# Fitting a nanobody to a helical face of a DUF3775 protein

A surface that mixes greasy and charged side chains poses an awkward problem: a binder must cover the hydrocarbon without cutting the charges off from water or a partner. Here that surface was a largely helical face of a DUF3775 domain-containing protein from Pseudomonadaceae, and the binder was a nanobody. The structures were modelled, and every verdict on binding was a prediction drawn from them, not a measurement.

Target: MNHIKARIEALRKLVDEIKNAETIFERAALFAGIRGLADNLIDDESLNDFAKEKADNIRYHSAAALGLDFAGDHDAEAHLVWVYGDMDTLESAYD

Starting nanobody: DVQLQASGGGSVQAGGSLRLSCVASQNISTFKLVGWYRQVPGSQRERVALIIGGQIEYAGSVEGRFTISRDNAKNSIYLQMNNLKPEDSAVYYCRALNKHDYWGQGTQVTVSS

Structure prediction before any mutation:
């Protein structure tokens, strides 16, 4: 439990930096960190499918918020809100 | 669903102040984003002030002059606009976002030099 909460907190710190990533290089570097933490959760066999789905959503929506993946009909702020929502949901499941 | 009603716009001379209000028809206290955007005809809608993910963000052009706040008991979002400039003239839209994305109808702000 402490380990997953610590990983979510590390994700929050990186996600909080999305607003500060201006260049394509900065956005790609920040996403590499976010993807690494999300993939670590996705690949953790001690987590259930629900948690892995939330981690997968965090990965996708962070990429979209950074302009590094398809956003659809939604702007970057919408995707960012959904990242925060998924992080909160995942954290609550392991409180 | 949630309806947002924006008000408080009007005409004011440069250097003046206005306070915009946005009232939601339902509780929005848990929404991850509440905020204000503005648009002039012929331009893209731009961010003005947001409360997003527990953080407050301002556009550089308004920082120090504008203050966003919320009153969860009244389901309301506010924008205090001080030291207004002609460049602040626009239609101001409030937004509330969680799973769904809700926008107000807009309120006109006109600043005369």
């Amino acid at each position: 439990m402490n380990h997953i909460k610590a990983r979510i907190e590390a994700l929050r710190k990186l996600v909080d930096e999305i607003k500060n990533a201006e260049t394509i290089f900065e956005r790609a570097a920040l996403f590499a960190g976010i993807r690494g933490l999300a993939d670590n959760l996705i690949d953790d066999e001690s987590l259930n499918d629900f948690a892995k789905e939330k981690a997968d959503n965090i990965r996708y929506h962070s990429a979209a918020a950074l302009g590094l993946d398809f956003a659809g009909d939604h702007d970057a702020e919408a995707h960012l809100v959904w990242v925060y929502g998924d992080m909160d949901t995942l954290e609550s499941a392991y409180d | 669903d949630v309806q947002l009603q924006a008000s408080g716009g009007g005409s004011v001379q440069a250097g003046g102040s206005l306070r915009l209000s946005c009232v939601a028809s339902q509780n929005i206290s848990t929404f991850k984003l509440v905020g204000w955007y503005r648009q002039v005809p012929g331009s893209q809608r731009e961010r003005v002030a947001l409360i997003i993910g527990g953080q407050i963000e301002y556009a550089g052009s308004v920082e120090g002059r504008f203050t966003i706040s919320r009153d969860n008991a009244k389901n309301s979002i506010y924008l205090q606009m001080n030291n207004l400039k002609p460049e602040d003239s626009a239609v101001y839209y409030c937004r509330a976002l969680n799973k769904h994305d809700y926008w107000g109808q807009g309120t006109q702000v006109t600043v005369s030099s």

Numbering runs sequentially along each chain and follows no antibody scheme. All substitutions were in the nanobody, and the contact partners named belong to the target.

## G53V and K99E

G53 in CDR2 only grazed the target's Y84, as K99 in CDR3 did W82. The mutant ranked far better than the start and became the best design so far. V53 rested against Y84 and E99 made a backbone hydrogen bond with W82, although Q55 lost its hydrogen bond to K19 and some packing on L80 and D88 disappeared. Valine plausibly gave the tyrosine ring a surface that glycine could not, but either substitution could have driven the gain.

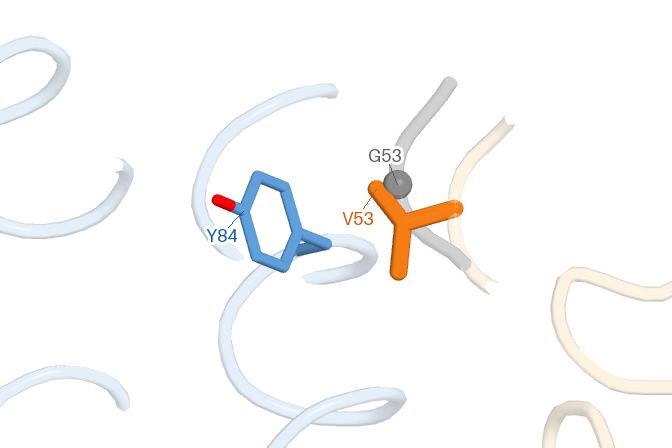
G53V beside Y84, with the old side chain gray, the new one orange and target residues blue. Dashes in these pictures mark polar contacts in a single prediction; some don't hold up in repeat predictions, and the text doesn't count them.

## L33K, I52L and D101E

L33 in CDR1 and I52 in CDR2 both lay against E77 and V81, while D101 in CDR3 brushed H74. This mutant scored far below the best design so far, with no reliable pose. Placing lysine's charge against V81 may have cost more than nearby E77 could repay.

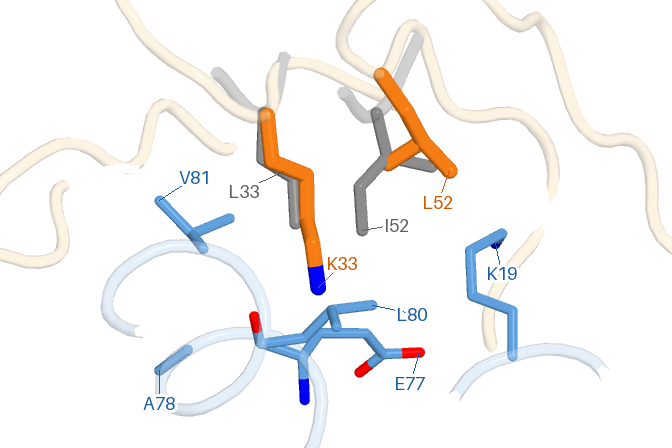
L33K and I52L near E77 and V81, overlaid on the earlier pose.

## K32Y, E57I and E99G

K32 in CDR1 lay along V81, Y84 and G85 and formed a salt bridge with D88. E57 skimmed K19, and E99 had its backbone bond to W82. Predicted affinity was lower. Y32 kept the packing but offered D88 only a neutral hydrogen bond, I57 found no steady partner, and G99 hardly reached W82. Weakened polar contacts were the likely cost.

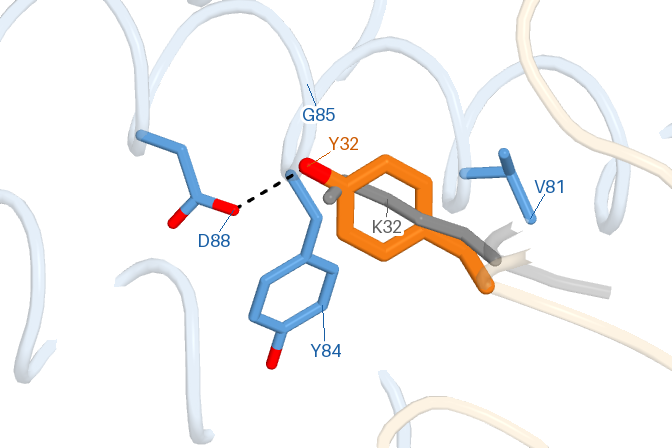
K32Y among V81, Y84, G85 and D88.

## K32L, L33M and L50V

These replaced the lysine paired with D88, the leucine on E77 and V81, and CDR2's L50, which just reached E77. The mutant ranked far worse and could not be placed confidently. Leucine cannot pair with D88, and the other substitutions may have spoiled the fit further.

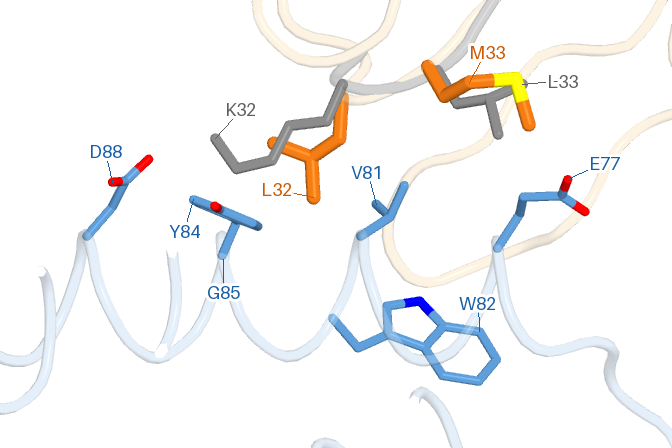
K32L and L33M near E77, V81 and D88, overlaid on the earlier pose.

## K32R, Q55D and H100D

K32 bridged to D88, Q55 in CDR2 barely met K19, and H100 in CDR3 had no steady contact. The mutant was expected to be a stronger binder and took over as the best design so far. R32 kept the salt bridge and the packing on V81 and Y84, D55 gained a salt bridge with K19, and D100 remained unengaged. The new charge pair was the simplest explanation, though it was not tested alone.

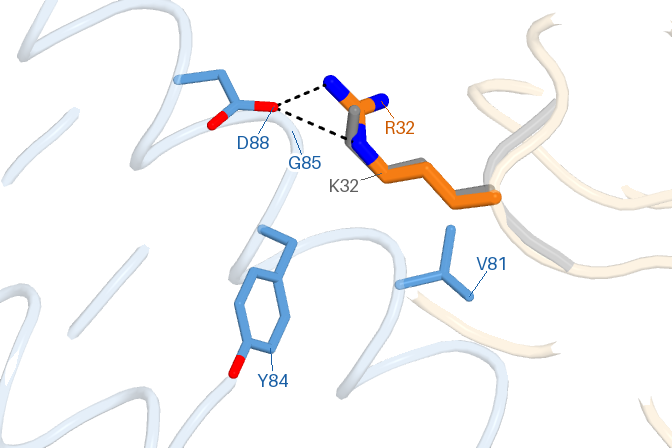
K32R beside V81, Y84, G85 and D88.

## D55N, R95N and L97N

D55 paired with K19. In CDR3, R95 paired with D75, and L97 nestled against A78, V81 and W82. Predicted affinity was far lower, and no dependable pose emerged. The asparagines removed charges and put a polar amide on a greasy patch, probably compounding the damage.

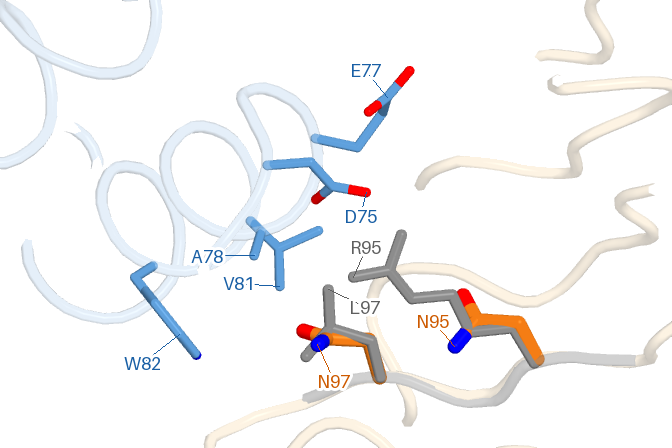
L97N and R95N near D75, A78, V81 and W82, overlaid on the earlier pose.

## L33G and D55K

L33 covered E77 and V81, and D55 held K19. The mutant ranked worse. G33 scarcely touched V81 and K55 had no steady partner, though L97 now reached E77. Glycine presumably left a gap, while lysine brought a like charge toward K19.

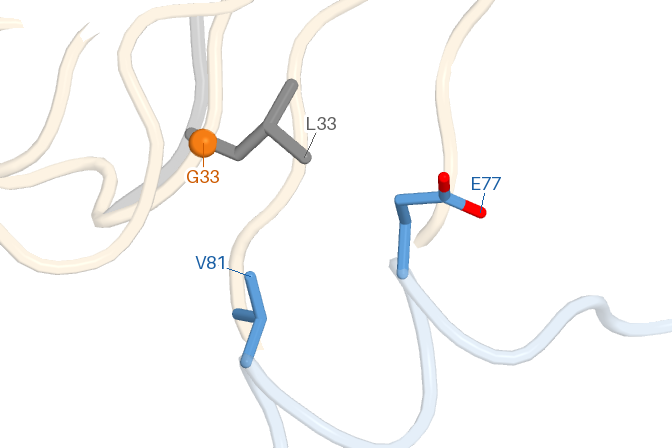
L33G beside E77 and V81.

## R95I and N98K

R95 supplied the salt bridge to D75, and N98 in CDR3 made a backbone hydrogen bond with W82. The pair was expected to hurt badly, and the model settled on no clear pose. Isoleucine could offer D75 no countercharge, a plausible cause.

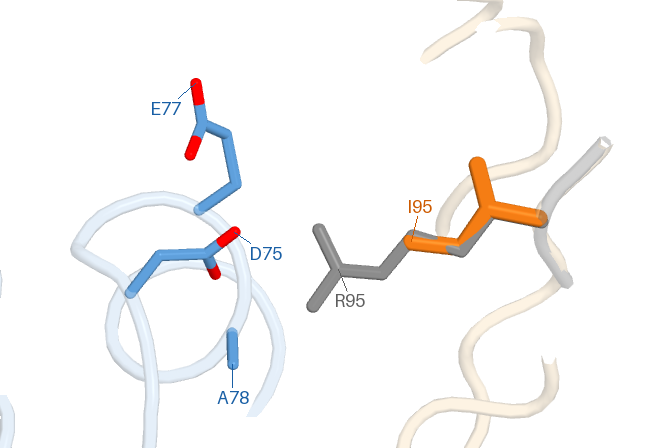
R95I near D75, E77 and A78, overlaid on the earlier pose.

## R32Y and L97A

R32 spanned V81, Y84 and D88, while L97 covered A78, V81 and W82. The mutant scored far below the best design so far and lacked a trustworthy pose. Since an earlier Y32 mutant had still docked, suspicion fell on alanine's small size, although the backgrounds differed.

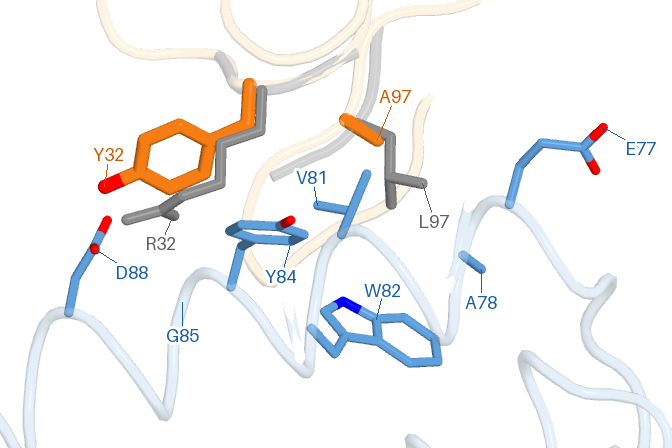
R32Y and L97A near V81, W82 and D88, overlaid on the earlier pose.

## L33Q, D55P and R95A

L33 sat on E77 and V81, and D55 and R95 paired with K19 and D75. This mutant was expected to be a far weaker binder, with no convincing placement. It probably suffered both from the missing charges and from a polar group next to V81.

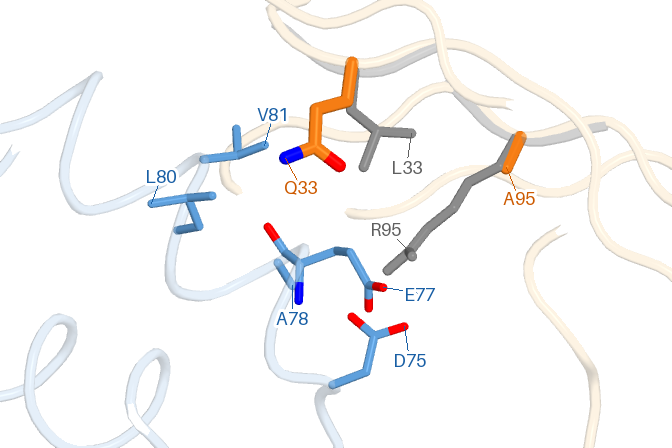
L33Q and R95A near D75, E77 and V81, overlaid on the earlier pose.

## R32W, R95A and E99F

The arginines paired with D88 and D75, and E99 had the backbone bond to W82. The ranking was far worse and the pose uncertain. Aromatic bulk apparently could not make up for leaving the aspartates unpartnered.

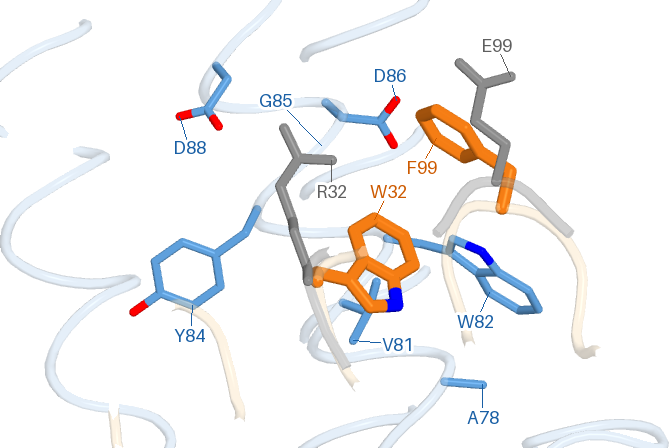
R32W and E99F near W82, Y84 and D88, overlaid on the earlier pose.

## L33E and D55L

L33 touched E77 and V81, and D55 balanced K19. Predicted affinity was much lower, and no firm pose was found. The chemistry looked inverted, with an acid facing E77 and a hydrocarbon facing K19.

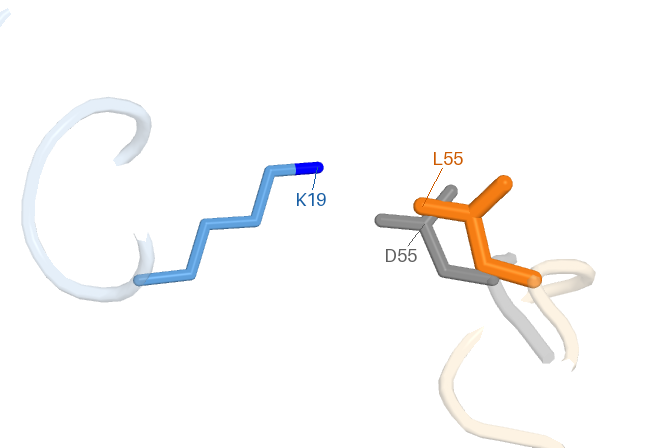
D55L near K19, overlaid on the earlier pose.

## I52S, D55L and L97P

I52 leaned on E77 and V81, D55 paired with K19, and L97 covered A78, V81 and W82. The mutant ranked far worse, without a reliable pose. Besides the lost charge, serine shed nonpolar surface and proline may have distorted CDR3.

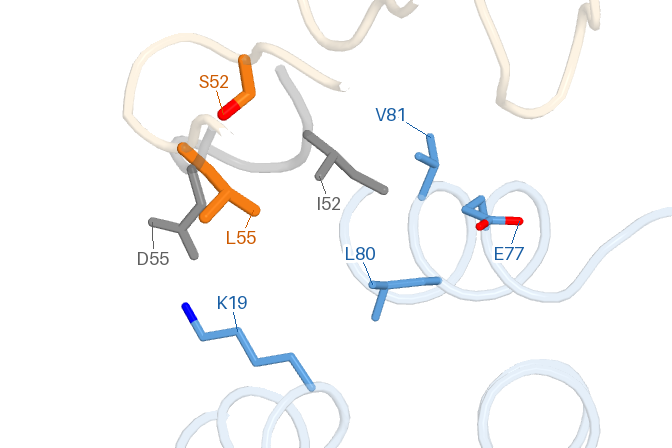
D55L and I52S near K19, E77 and V81, overlaid on the earlier pose.

## L33H, L50F and D55Y

Both leucines touched E77, L33 also met V81, and D55 bridged to K19. The substitutions were expected to hurt severely, and the binder's position was left in doubt. The rings may have crowded E77, and tyrosine could not balance K19.

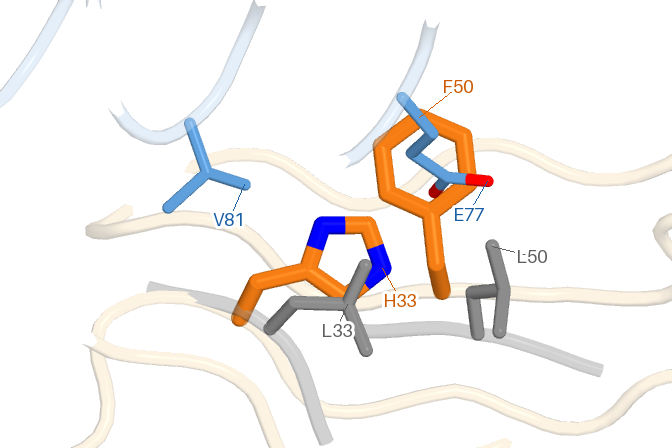
L33H and L50F near E77 and V81.

## R32S and N98F

R32 reached V81, Y84 and D88, and N98 had its backbone bond to W82. The mutant scored far below the best design so far. The pose shifted and S32 touched only V81, while F98 kept the backbone bond. Serine's short reach and missing charge were the likelier problem.

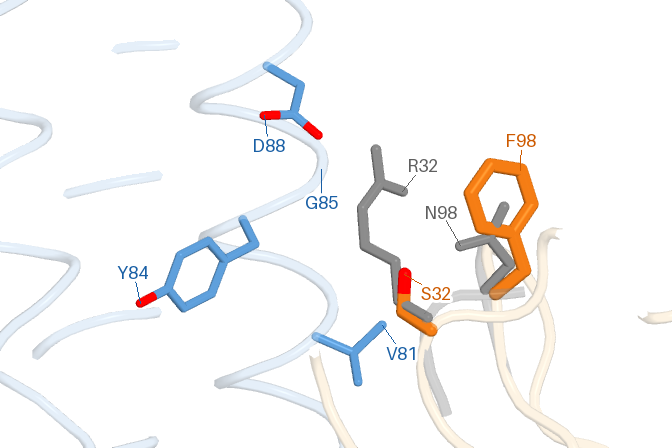
R32S and N98F with V81, Y84, G85 and D88.

## N98F and E99L

Both original residues made backbone hydrogen bonds with W82. This mutant was expected to be a weaker binder. F98 and L99 preserved those bonds, so the contacts did not explain the decline.

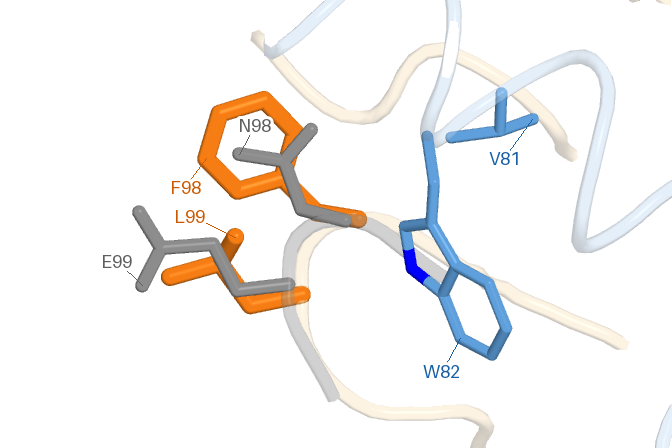
N98F and E99L near V81 and W82.

## R32G, L50F and N98D

R32 engaged V81, Y84 and D88, L50 touched E77, and N98 bonded to W82. Predicted affinity was far lower. F50 and D98 kept their predecessors' contacts, but G32 merely grazed V81 and L33 slipped off it. That pointed to a loss of CDR1's grip.

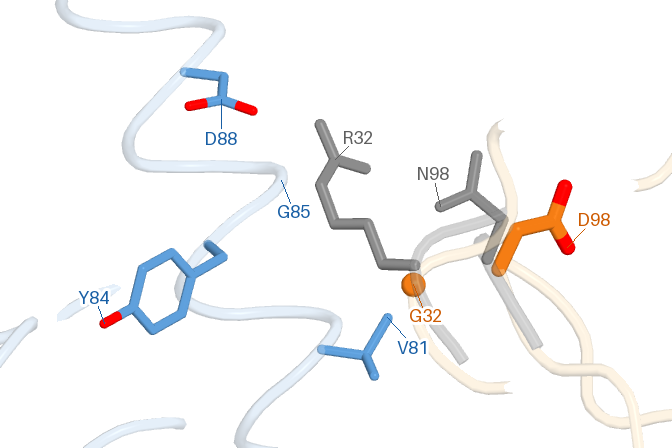
R32G and N98D with V81, Y84, G85 and D88.

## L50F and L97F

L50 rested on E77, and L97 on A78, V81 and W82. The mutant ranked far worse. The phenylalanines kept the same partners, but N98 lost its backbone bond to W82, suggesting that the added bulk displaced CDR3.

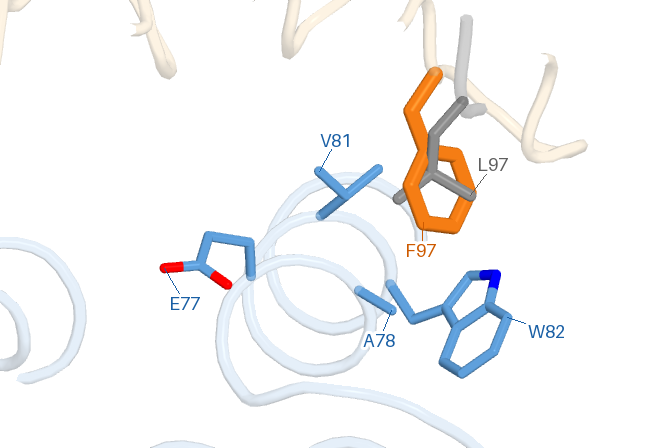
L97F among E77, A78, V81 and W82.

## L50N and V53F

L50 lay against E77, and V53 against Y84. The mutant scored below the best design so far. N50 hydrogen-bonded to E77, F53 spread over L80, V81 and Y84, and D101 bonded to H74. However, I52 left E77, and the binder's E57 and D101 came close to E77 and D75, respectively. Repulsion between acids may have outweighed the new contacts.

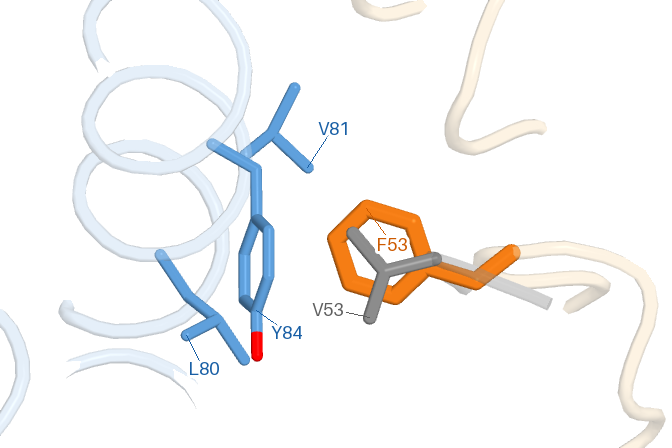
V53F against L80, V81 and Y84.

## What the predictions favor

The best design overall carried K32R, G53V, Q55D, K99E and H100D. It ranked far better than the start, with a confidently modelled interface.

Final nanobody: DVQLQASGGGSVQAGGSLRLSCVASQNISTFRLVGWYRQVPGSQRERVALIIVGDIEYAGSVEGRFTISRDNAKNSIYLQMNNLKPEDSAVYYCRALNEDDYWGQGTQVTVSS

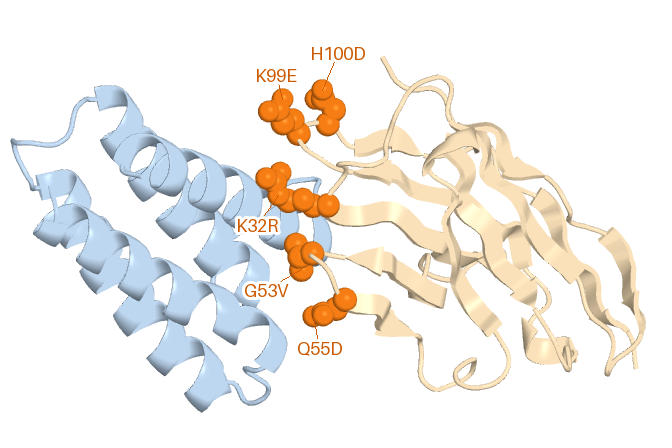
The final complex, with the target pale blue, the binder pale orange and side chains that differ from the start as orange spheres.

The predictions favored an aliphatic core, with the binder's L33, I52 and L97 around the target's V81, L50 against E77 and V53 against Y84. Around it they favored complementary charges: a long basic side chain at 32 for D88, arginine at 95 for D75 and aspartate at 55 for K19. N98 and E99 held W82 through backbone bonds, which alone did not guarantee a good ranking.

Because substitutions always came in groups, these preferences remain inferences. The models argued against shrinking the core residues or making them polar, putting aromatic rings at 50 or 97, removing the paired charges, and bringing acids close to D75 or E77.